# Designing a minibinder against NrdR

The target is the transcriptional repressor NrdR from Clostridia. The site is a mostly helical surface that mixes hydrophobic and charged side chains.

Target sequence: MKCPVCNYHDSRVLDSRPVDDDASIKRRRECPMCGKRFTTYEVVDTVPIDVVKRSGKHEFFDKHKLMLGIQRACQKRPVNAEVIAASIEAELQNSIVNEVTSHDIGEMVLKRLRDIDIVSYIRFASVYREFTDIDSFMEEIRSLSKGRPRKPKKSAEAKTEEKTEESGEGTKKSAT

Starting 64-residue binder: SREFFIKLIKKALKILAEEFGDEEADEFRREFERILRENPNDVDLLIEFLVRLIRYIKRKEASQ

Structure prediction before any mutation:
């Protein structure tokens, strides 16, 4: 690390400590040439995630914008939009790709809502996927039965039995 | 929107009646009418009803 006073090309680390809830490393440094002591902060370099919208336009991922979209779709529902948005941000940051579609982000939201609240899932899907086609949305709702979890507790057995069979065949056309 | 879900429910009721007969659909139609009469602005009840109706149709299809 270059000295900020004499521009000598190197400095030695005297001390290192995690700060900001372990998000940064604070380092005390000393220039061997002029003796100046100074502090540097080491942070994780985050590459912006590029979101490709349906129009083909690009914008950077914005967790706050995502959170507000979830809040609007899930108003008055038992859904924590901040937790969901933070979880999606973490998944995107751990990905090896730096570009996603708005469709991919919407699917990540729907995946989480499916496990939290089915009504919120359906409300979000109806707005996010721009369903105006009744048949397409019907097929979407039918597919929800496929994600029926394992055998839960005895107290839920009646509901579980009603919901669990043949969800994988929801694509059968019975509609006219 | 409320109207979107009303259209979905009507479509699902039509499917149930066409595949399994009007008698199968009549109970759901009466409940749907009651929801609309007693809770005219509650979209979440419409969504909950729709989910029950779709699951019922799927169960009936699987039992064939």
């Amino acid at each position: 690390m270059k000295c900020p006073v004499c521009n000598y090309h190197d400095s030695r680390v005297l001390d290192s400590r995690p700060v900001d809830d372990d998000a940064s490393i604070k380092r005390r440094r000393e220039c061997p040439m002029c003796g100046k002591r100074f502090t540097t902060y080491e942070v994780v370099d985050t590459v912006p995630i590029d979101v490709v919208k349906r129009s083909g336009k690009h914008e950077f991922f914005d967790k706050h914008k995502l959170m507000l979209g979830i809040q609007r779709a899930c108003q008055k529902r038992p859904v924590n939009a901040e937790v969901i948005a933070a979880s999606i941000e973490a998944e995107l940051q751990n990905s090896i790709v730096n570009e996603v579609t708005s469709h991919d982000i919407g699917e990540m939201v729907l995946k989480r809502l499916r496990d939290i609240d089915i009504v919120s899932y359906i409300r979000f899907a109806s707005v996010y996927r721009e369903f105006t086609d009744i048949d397409s949305f019907m097929e979407e709702i039918r597919s929800l039965s496929k994600g029926r979890p394992r055998k839960p507790k005895k107290s839920a057995e009646a509901k579980t039995e009603e919901k669990t069979e043949e969800s994988g065949e929801g694509t059968k056309k019975s509609a006219t | 929107s409320r109207e979107f879900f009303i259209k979905l429910i009507k479509k699902a009721l039509k499917i149930l009646a066409e595949e399994f007969g009007d008698e199968e659909a009549d109970e759901f139609r009466r409940e749907f009418e009651r929801i609309l009469r007693e809770n005219p602005n509650d979209v979440d009840l419409l969504i909950e009803f729709l989910v029950r109706l779709i699951r019922y149709i799927k169960r009936k299809e699987a039992s064939q």

All structures and binding outcomes here are computed, and none is measured. The binder meets the site with helices 1 and 3. Each candidate is compared with the parent sequence, the best design so far, and its edits carry forward only if it ranks better. Residues belong to the binder unless marked as the target's.

1. What comes of histidine in place of Leu8 and asparagine in place of Lys14? On helix 1, Leu8 rests against target Ile134, Phe137 and Met138, while Lys14 has no lasting contact. The candidate ranks worse, with no reliable predicted pose. Polar histidine probably suits this hydrophobic patch poorly, though that edit is not isolated.

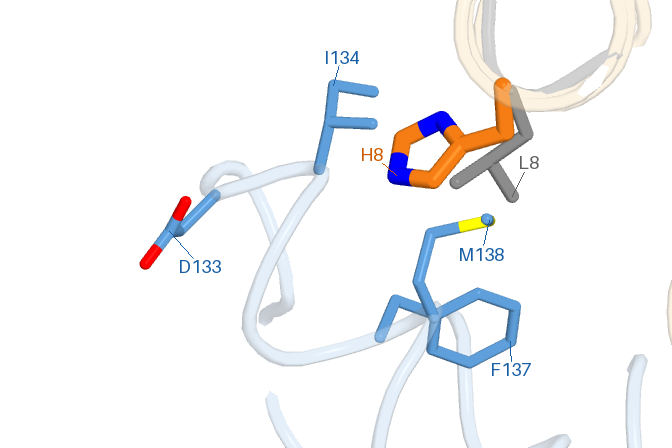
Histidine (orange) in place of Leu8 (gray), overlaid on the parent's pose, with target Ile134, Phe137 and Met138 (blue). Dashes in these pictures mark polar contacts in a single prediction; the text counts only contacts that most of the models share.

2. How about isoleucine in place of Glu19, glycine in place of Asp44 and leucine in place of Glu48? Glu19 lacks a steady partner. On helix 3, Asp44 forms salt bridges with target Arg77 and Arg123 and, like Glu48, touches target Val119. This ranks far worse and cannot be placed with confidence. Lost salt bridges and a helix loosened by glycine may both contribute.

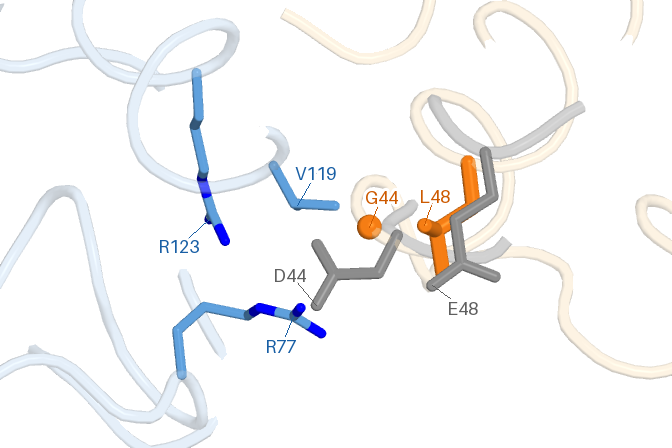
Glycine and leucine in place of Asp44 and Glu48, with target Arg77, Val119 and Arg123.

3. What follows from tyrosine in place of Lys11, methionine in place of Ala12 and valine in place of Glu48? Lys11 touches target Ile134 and pairs with target Asp135, Ala12 grazes target Met138, and Glu48 meets target Val119. The result is far inferior by the score, its pose uncertain. Losing the charge pair is one possible cause.

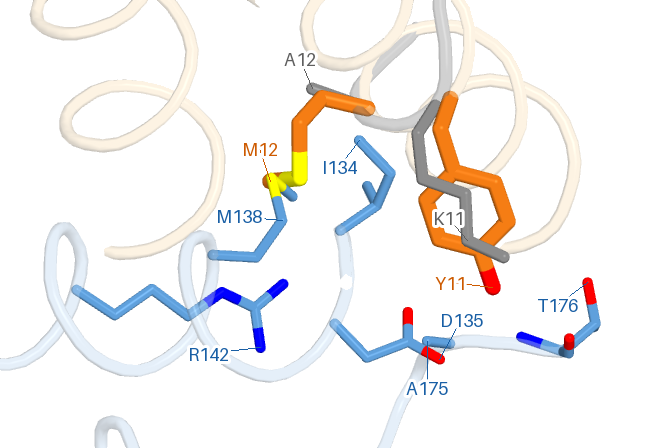
Tyrosine and methionine in place of Lys11 and Ala12, overlaid near target Ile134, Asp135 and Met138.

4. What about methionine in place of Val51, serine in place of Ile54 and glycine in place of Ala62, all on helix 3? Val51 brushes target Ile118 and Ile122, Ile54 lies against target Met138, Ile141 and Arg142, and Ala62 has no steady contact. The ranking is about the same. In a shifted pose, Met51 presses on target Ile118, Ser54 makes only glancing contacts, and Lys58 loses its hydrogen bond to the target backbone. Gains and losses may cancel.

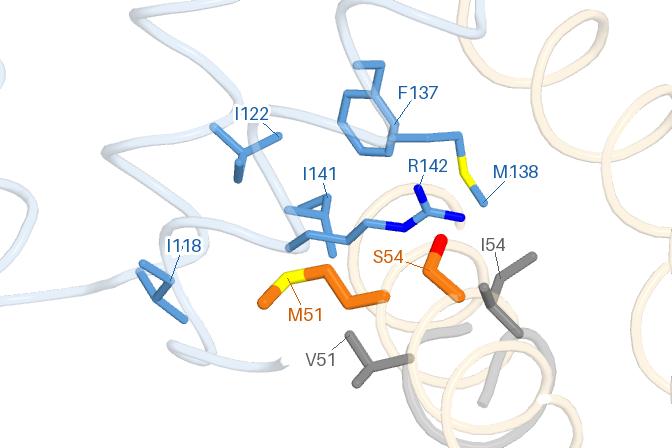
Methionine and serine in place of Val51 and Ile54, with target Ile118, Met138 and Ile141.

5. How does the binder fare with glutamate in place of Asp44, histidine in place of Lys58 and lysine in place of the noncontacting Ala62? Asp44 pairs with target Arg77 and Arg123, and Lys58 hydrogen-bonds to the backbone of target Arg142. It ranks worse and has no dependable pose. Glutamate keeps the charge but may be too long, although the other edits could be responsible.

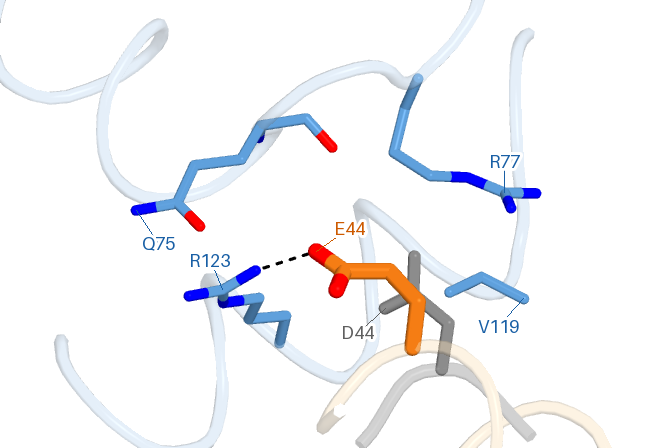
Glutamate in place of Asp44, with target Arg77, Val119 and Arg123.

6. What if glutamate in place of Asp44 comes with tryptophan in place of Glu48 and aspartate in place of Arg55? Asp44 and Glu48 touch target Val119, while Arg55 skims target Ile118 and Ser145. The candidate is inferior by the score. With its placement unresolved, no contacts show whether length, bulk or reversed charge is to blame.

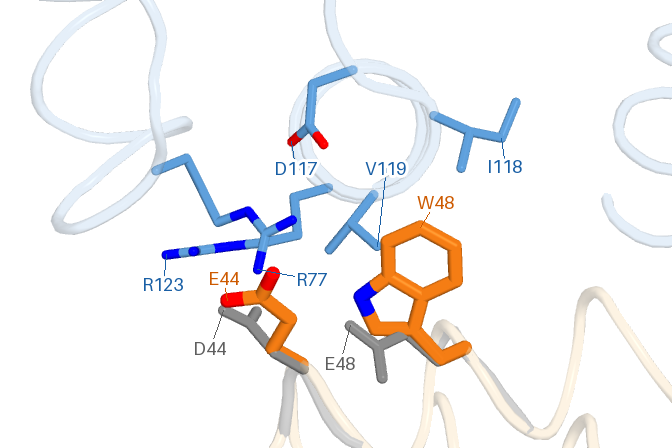
Glutamate and tryptophan in place of Asp44 and Glu48, overlaid near target Arg77, Val119 and Arg123.

7. What does arginine in place of Ile47 do alone? This helix 3 isoleucine nestles against target Val119, Ile122 and Arg123. It ranks far worse, and no trustworthy pose emerges. The edit probably forces a positive charge into a hydrophobic contact beside a target arginine.

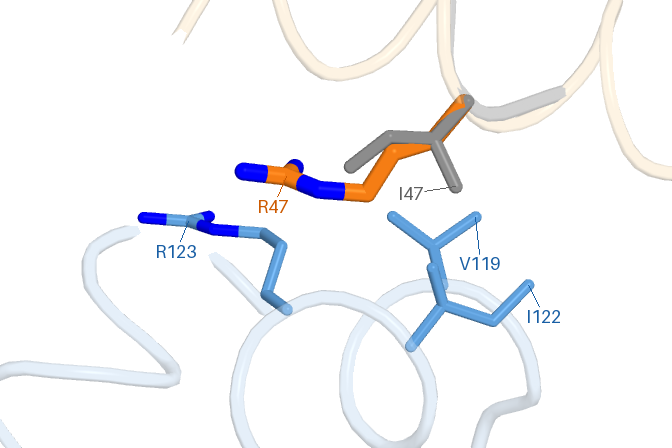
Arginine in place of Ile47, overlaid near target Val119, Ile122 and Arg123.

8. And methionine in place of Ile47, at that same contact? This too ranks far worse, without a reliable pose. Methionine is hydrophobic but longer and unbranched, suggesting that shape matters here.

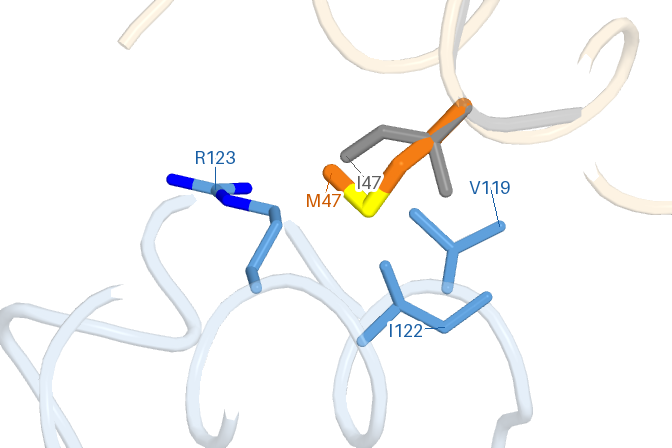
Methionine in place of Ile47, overlaid near target Val119, Ile122 and Arg123.

9. What happens with aspartate in place of Phe5 and histidine in place of Arg59? Phe5, on helix 1, leans on target Ile122, Ser126 and Phe137, while Arg59 has no lasting contact. The score marks this as far inferior, and the pose is doubtful. Trading a packed ring for a small acid is the likelier cause, though it is not tested alone.

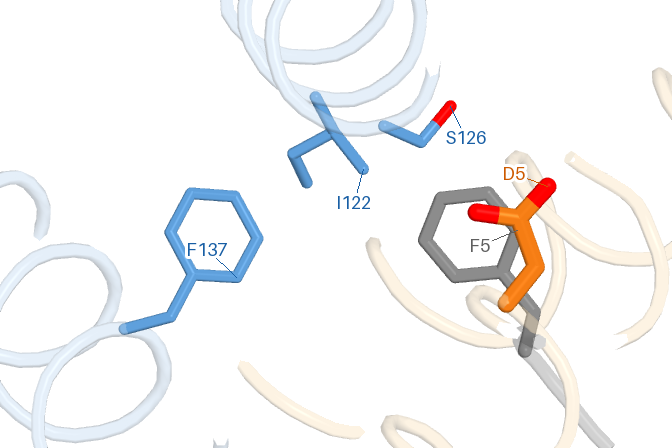
Aspartate in place of Phe5, with target Ile122, Ser126 and Phe137.

10. How does leucine in place of Ile54 compare? The isoleucine contacts target Met138, Ile141 and Arg142. The two designs rank about level. The pose moves, Leu54 retains only target Ile141, and Lys58 again loses its backbone hydrogen bond. Position 54 seems to tolerate reduced packing.

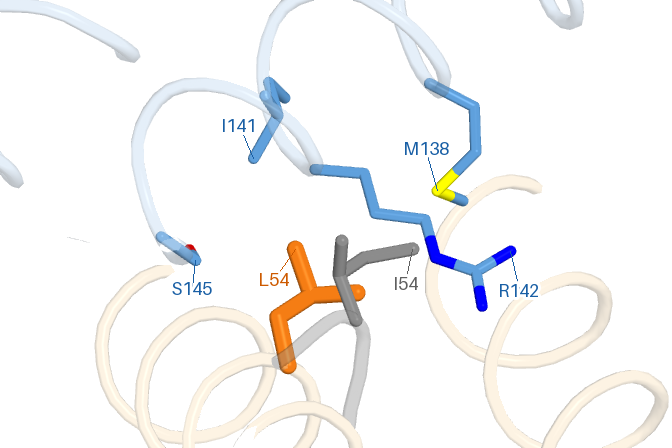
Leucine in place of Ile54, with target Met138, Ile141 and Arg142.

11. What of valine in place of Ile15, leucine in place of Ile47 and glutamine in place of Arg55? Ile15 grazes target Met138 and Arg142, Ile47 sits against target Val119, Ile122 and Arg123, and Arg55 brushes target Ile118 and Ser145. The combination ranks worse. Its pose is too uncertain for contacts to explain the loss.

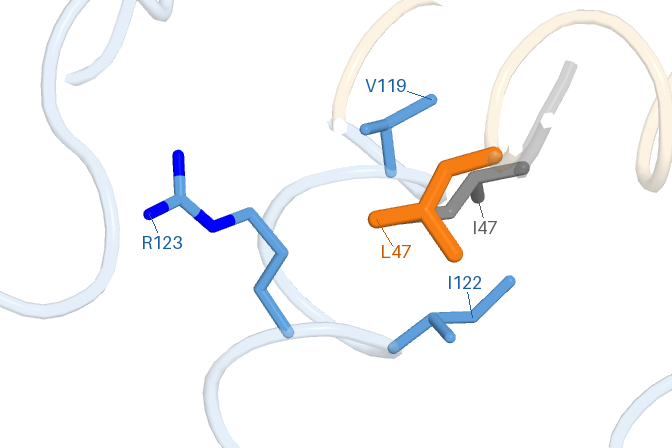
Leucine in place of Ile47, with target Val119, Ile122 and Arg123.

12. At those same helix 3 contacts, how do phenylalanine in place of Ile47 and asparagine in place of Arg55 fare? They are far inferior by the score, with no dependable placement. The ring may be too bulky for position 47, though Asn55 could contribute.

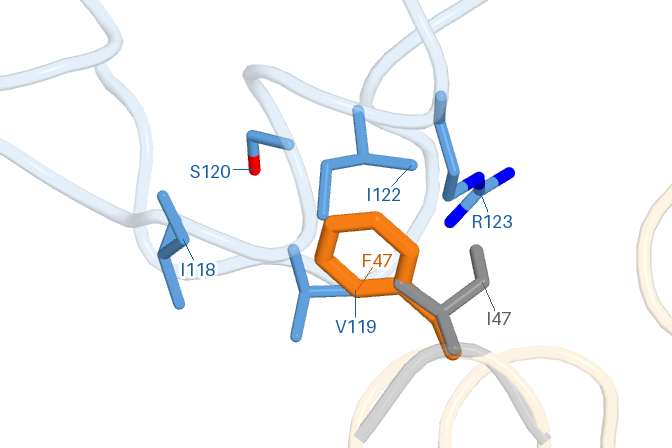
Phenylalanine in place of Ile47, overlaid near target Val119, Ile122 and Arg123.

13. What results from leucine in place of Ala12 and serine in place of Glu18? Ala12 just reaches target Met138, and Glu18 lacks a steady partner. The candidate ranks worse, its pose unresolved. Together with the methionine in candidate 3, this hints at limited room at position 12, but neither edit is isolated.

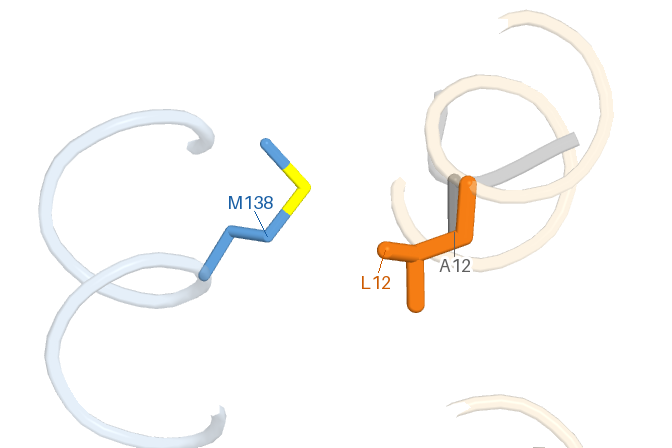
Leucine in place of Ala12, with target Met138.

14. How about methionine in place of Glu48 and tyrosine in place of both Ile54 and Glu61? Glu48 touches target Val119, Ile54 meets target Met138, Ile141 and Arg142, and Glu61 forms a salt bridge with that arginine. This is inferior by the score and cannot be reliably positioned. Crowding at 54 or the lost bridge could explain it.

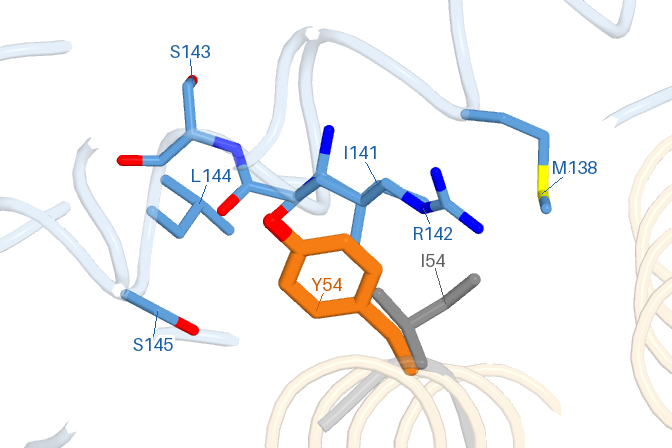
Tyrosine in place of Ile54, overlaid near target Met138, Ile141 and Arg142.

15. What comes of arginine in place of Lys11, asparagine in place of Asp44 and leucine in place of Ile47? Lys11 pairs with target Asp135, Asp44 pairs with target Arg77 and Arg123, and Ile47 meets target Val119, Ile122 and Arg123. This ranks better and becomes the parent sequence. The pose shifts, with Arg11 and Leu47 keeping their predecessors' partners. Asn44 trades salt bridges for hydrogen bonds to target Arg123 and the backbone of target Gln75. Its amide can both donate and accept, which may suit this spot, but no edit earns sole credit. Leu47, also present in candidate 11, appears acceptable in this company.

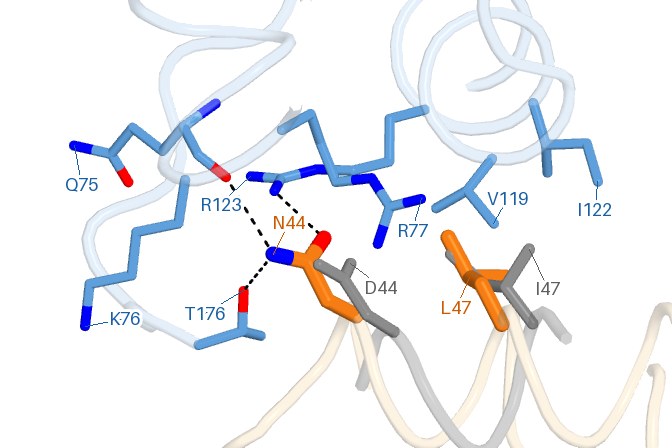
Asparagine and leucine in place of Asp44 and Ile47, with target Gln75, Val119, Ile122 and Arg123.

16. What does tyrosine in place of Ile15 do? In the parent sequence, this helix 1 residue lightly touches target Met138. The edit ranks worse. Tyr15 finds no lasting contact, so the ring apparently adds bulk without useful packing, though so faint a lost contact may not be the whole explanation.

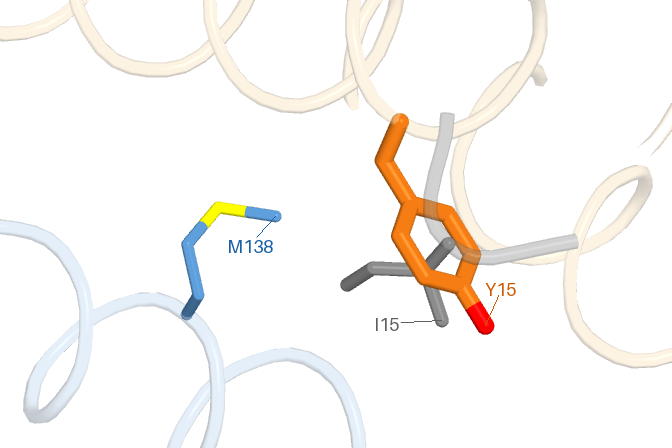
Tyrosine in place of Ile15, with target Met138.

17. What about asparagine in place of Ser1 and tyrosine in place of Phe5? Ser1, at the chain's tip, grazes target Ser126, and Phe5 now rests on target Ile122, Arg123 and Ser126. The pair is superior by the score and carries forward. Both new residues hydrogen-bond to target Ser126, and Tyr5 stays against target Arg123 and Ser126. Either bond may account for the gain.

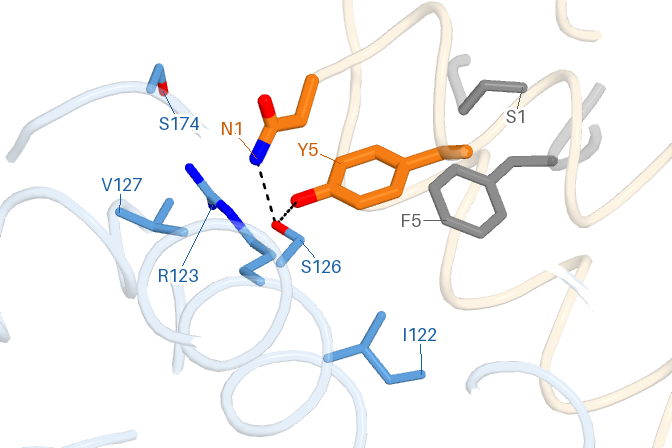
Asparagine and tyrosine in place of Ser1 and Phe5, with target Ile122, Arg123 and Ser126.

18. How does glutamate in place of Lys58 fare? The helix 3 lysine hydrogen-bonds to the backbone of target Arg142. The candidate ranks better and is kept. In an altered pose, Glu58 lies against target Arg142 and Lys146 and forms salt bridges with both. An acid probably complements this basic patch better than lysine does.

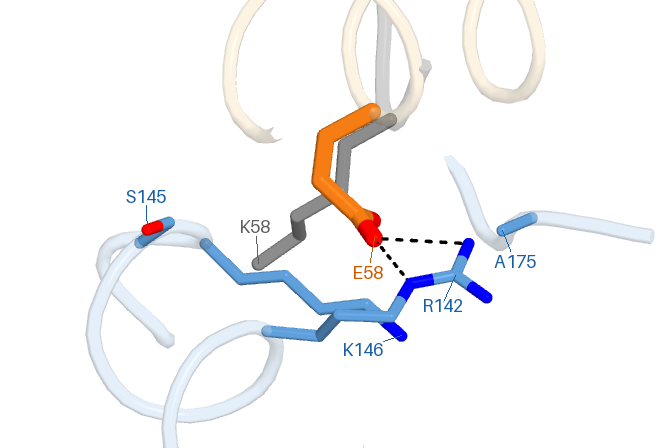
Glutamate in place of Lys58, with target Arg142, Ser145 and Lys146.

The best design is candidate 18, which carries Asn1, Tyr5, Arg11, Asn44, Leu47 and Glu58. It ranks far better than the start, and its interface is predicted with confidence.

Final sequence: NREFYIKLIKRALKILAEEFGDEEADEFRREFERILRENPNDVNLLLEFLVRLIRYIERKEASQ

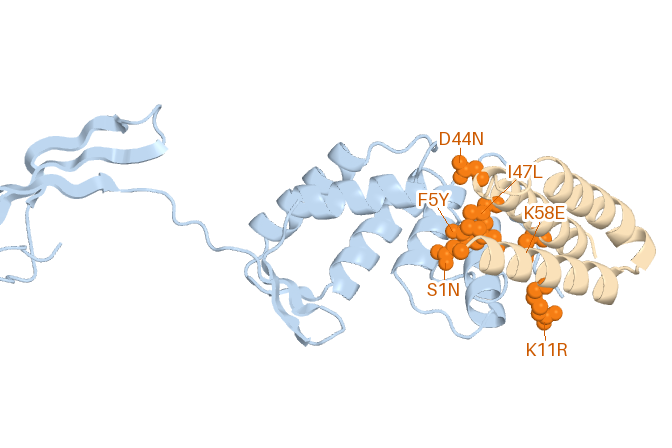
The final complex, with the target pale blue, the binder pale orange and the side chains that differ from the start as orange spheres.

The predictions favor a hydrophobic center on the binding face. Phe4 and Leu8 cover the patch around target Ile134 and Phe137, with small Ala12 against target Met138. Position 47 needs a branched aliphatic side chain, leucine or isoleucine, against target Val119, Ile122 and Arg123. Ile54 adds packing but seems more forgiving.

Around that center, they favor matched polar groups: a base at 11 for target Asp135, a short polar side chain such as asparagine at 44 for target Gln75 and Arg123, and a ring at 5, where tyrosine also bonds to target Ser126. Asn1's role is less sure, since its bond is absent from the final interface. Acids suit the basic edges, with Glu48 facing target Arg77, Glu58 and Glu61 facing target Arg142, and Glu58 also reaching target Lys146.

The predictions argue most clearly against arginine or methionine at 47 and tyrosine at 15. Combined edits also suggest avoiding a ring at 47, an acid at 5, histidine at 8, bulk at 12, glycine or glutamate at 44, and loss of charge at 11, 48 or 61.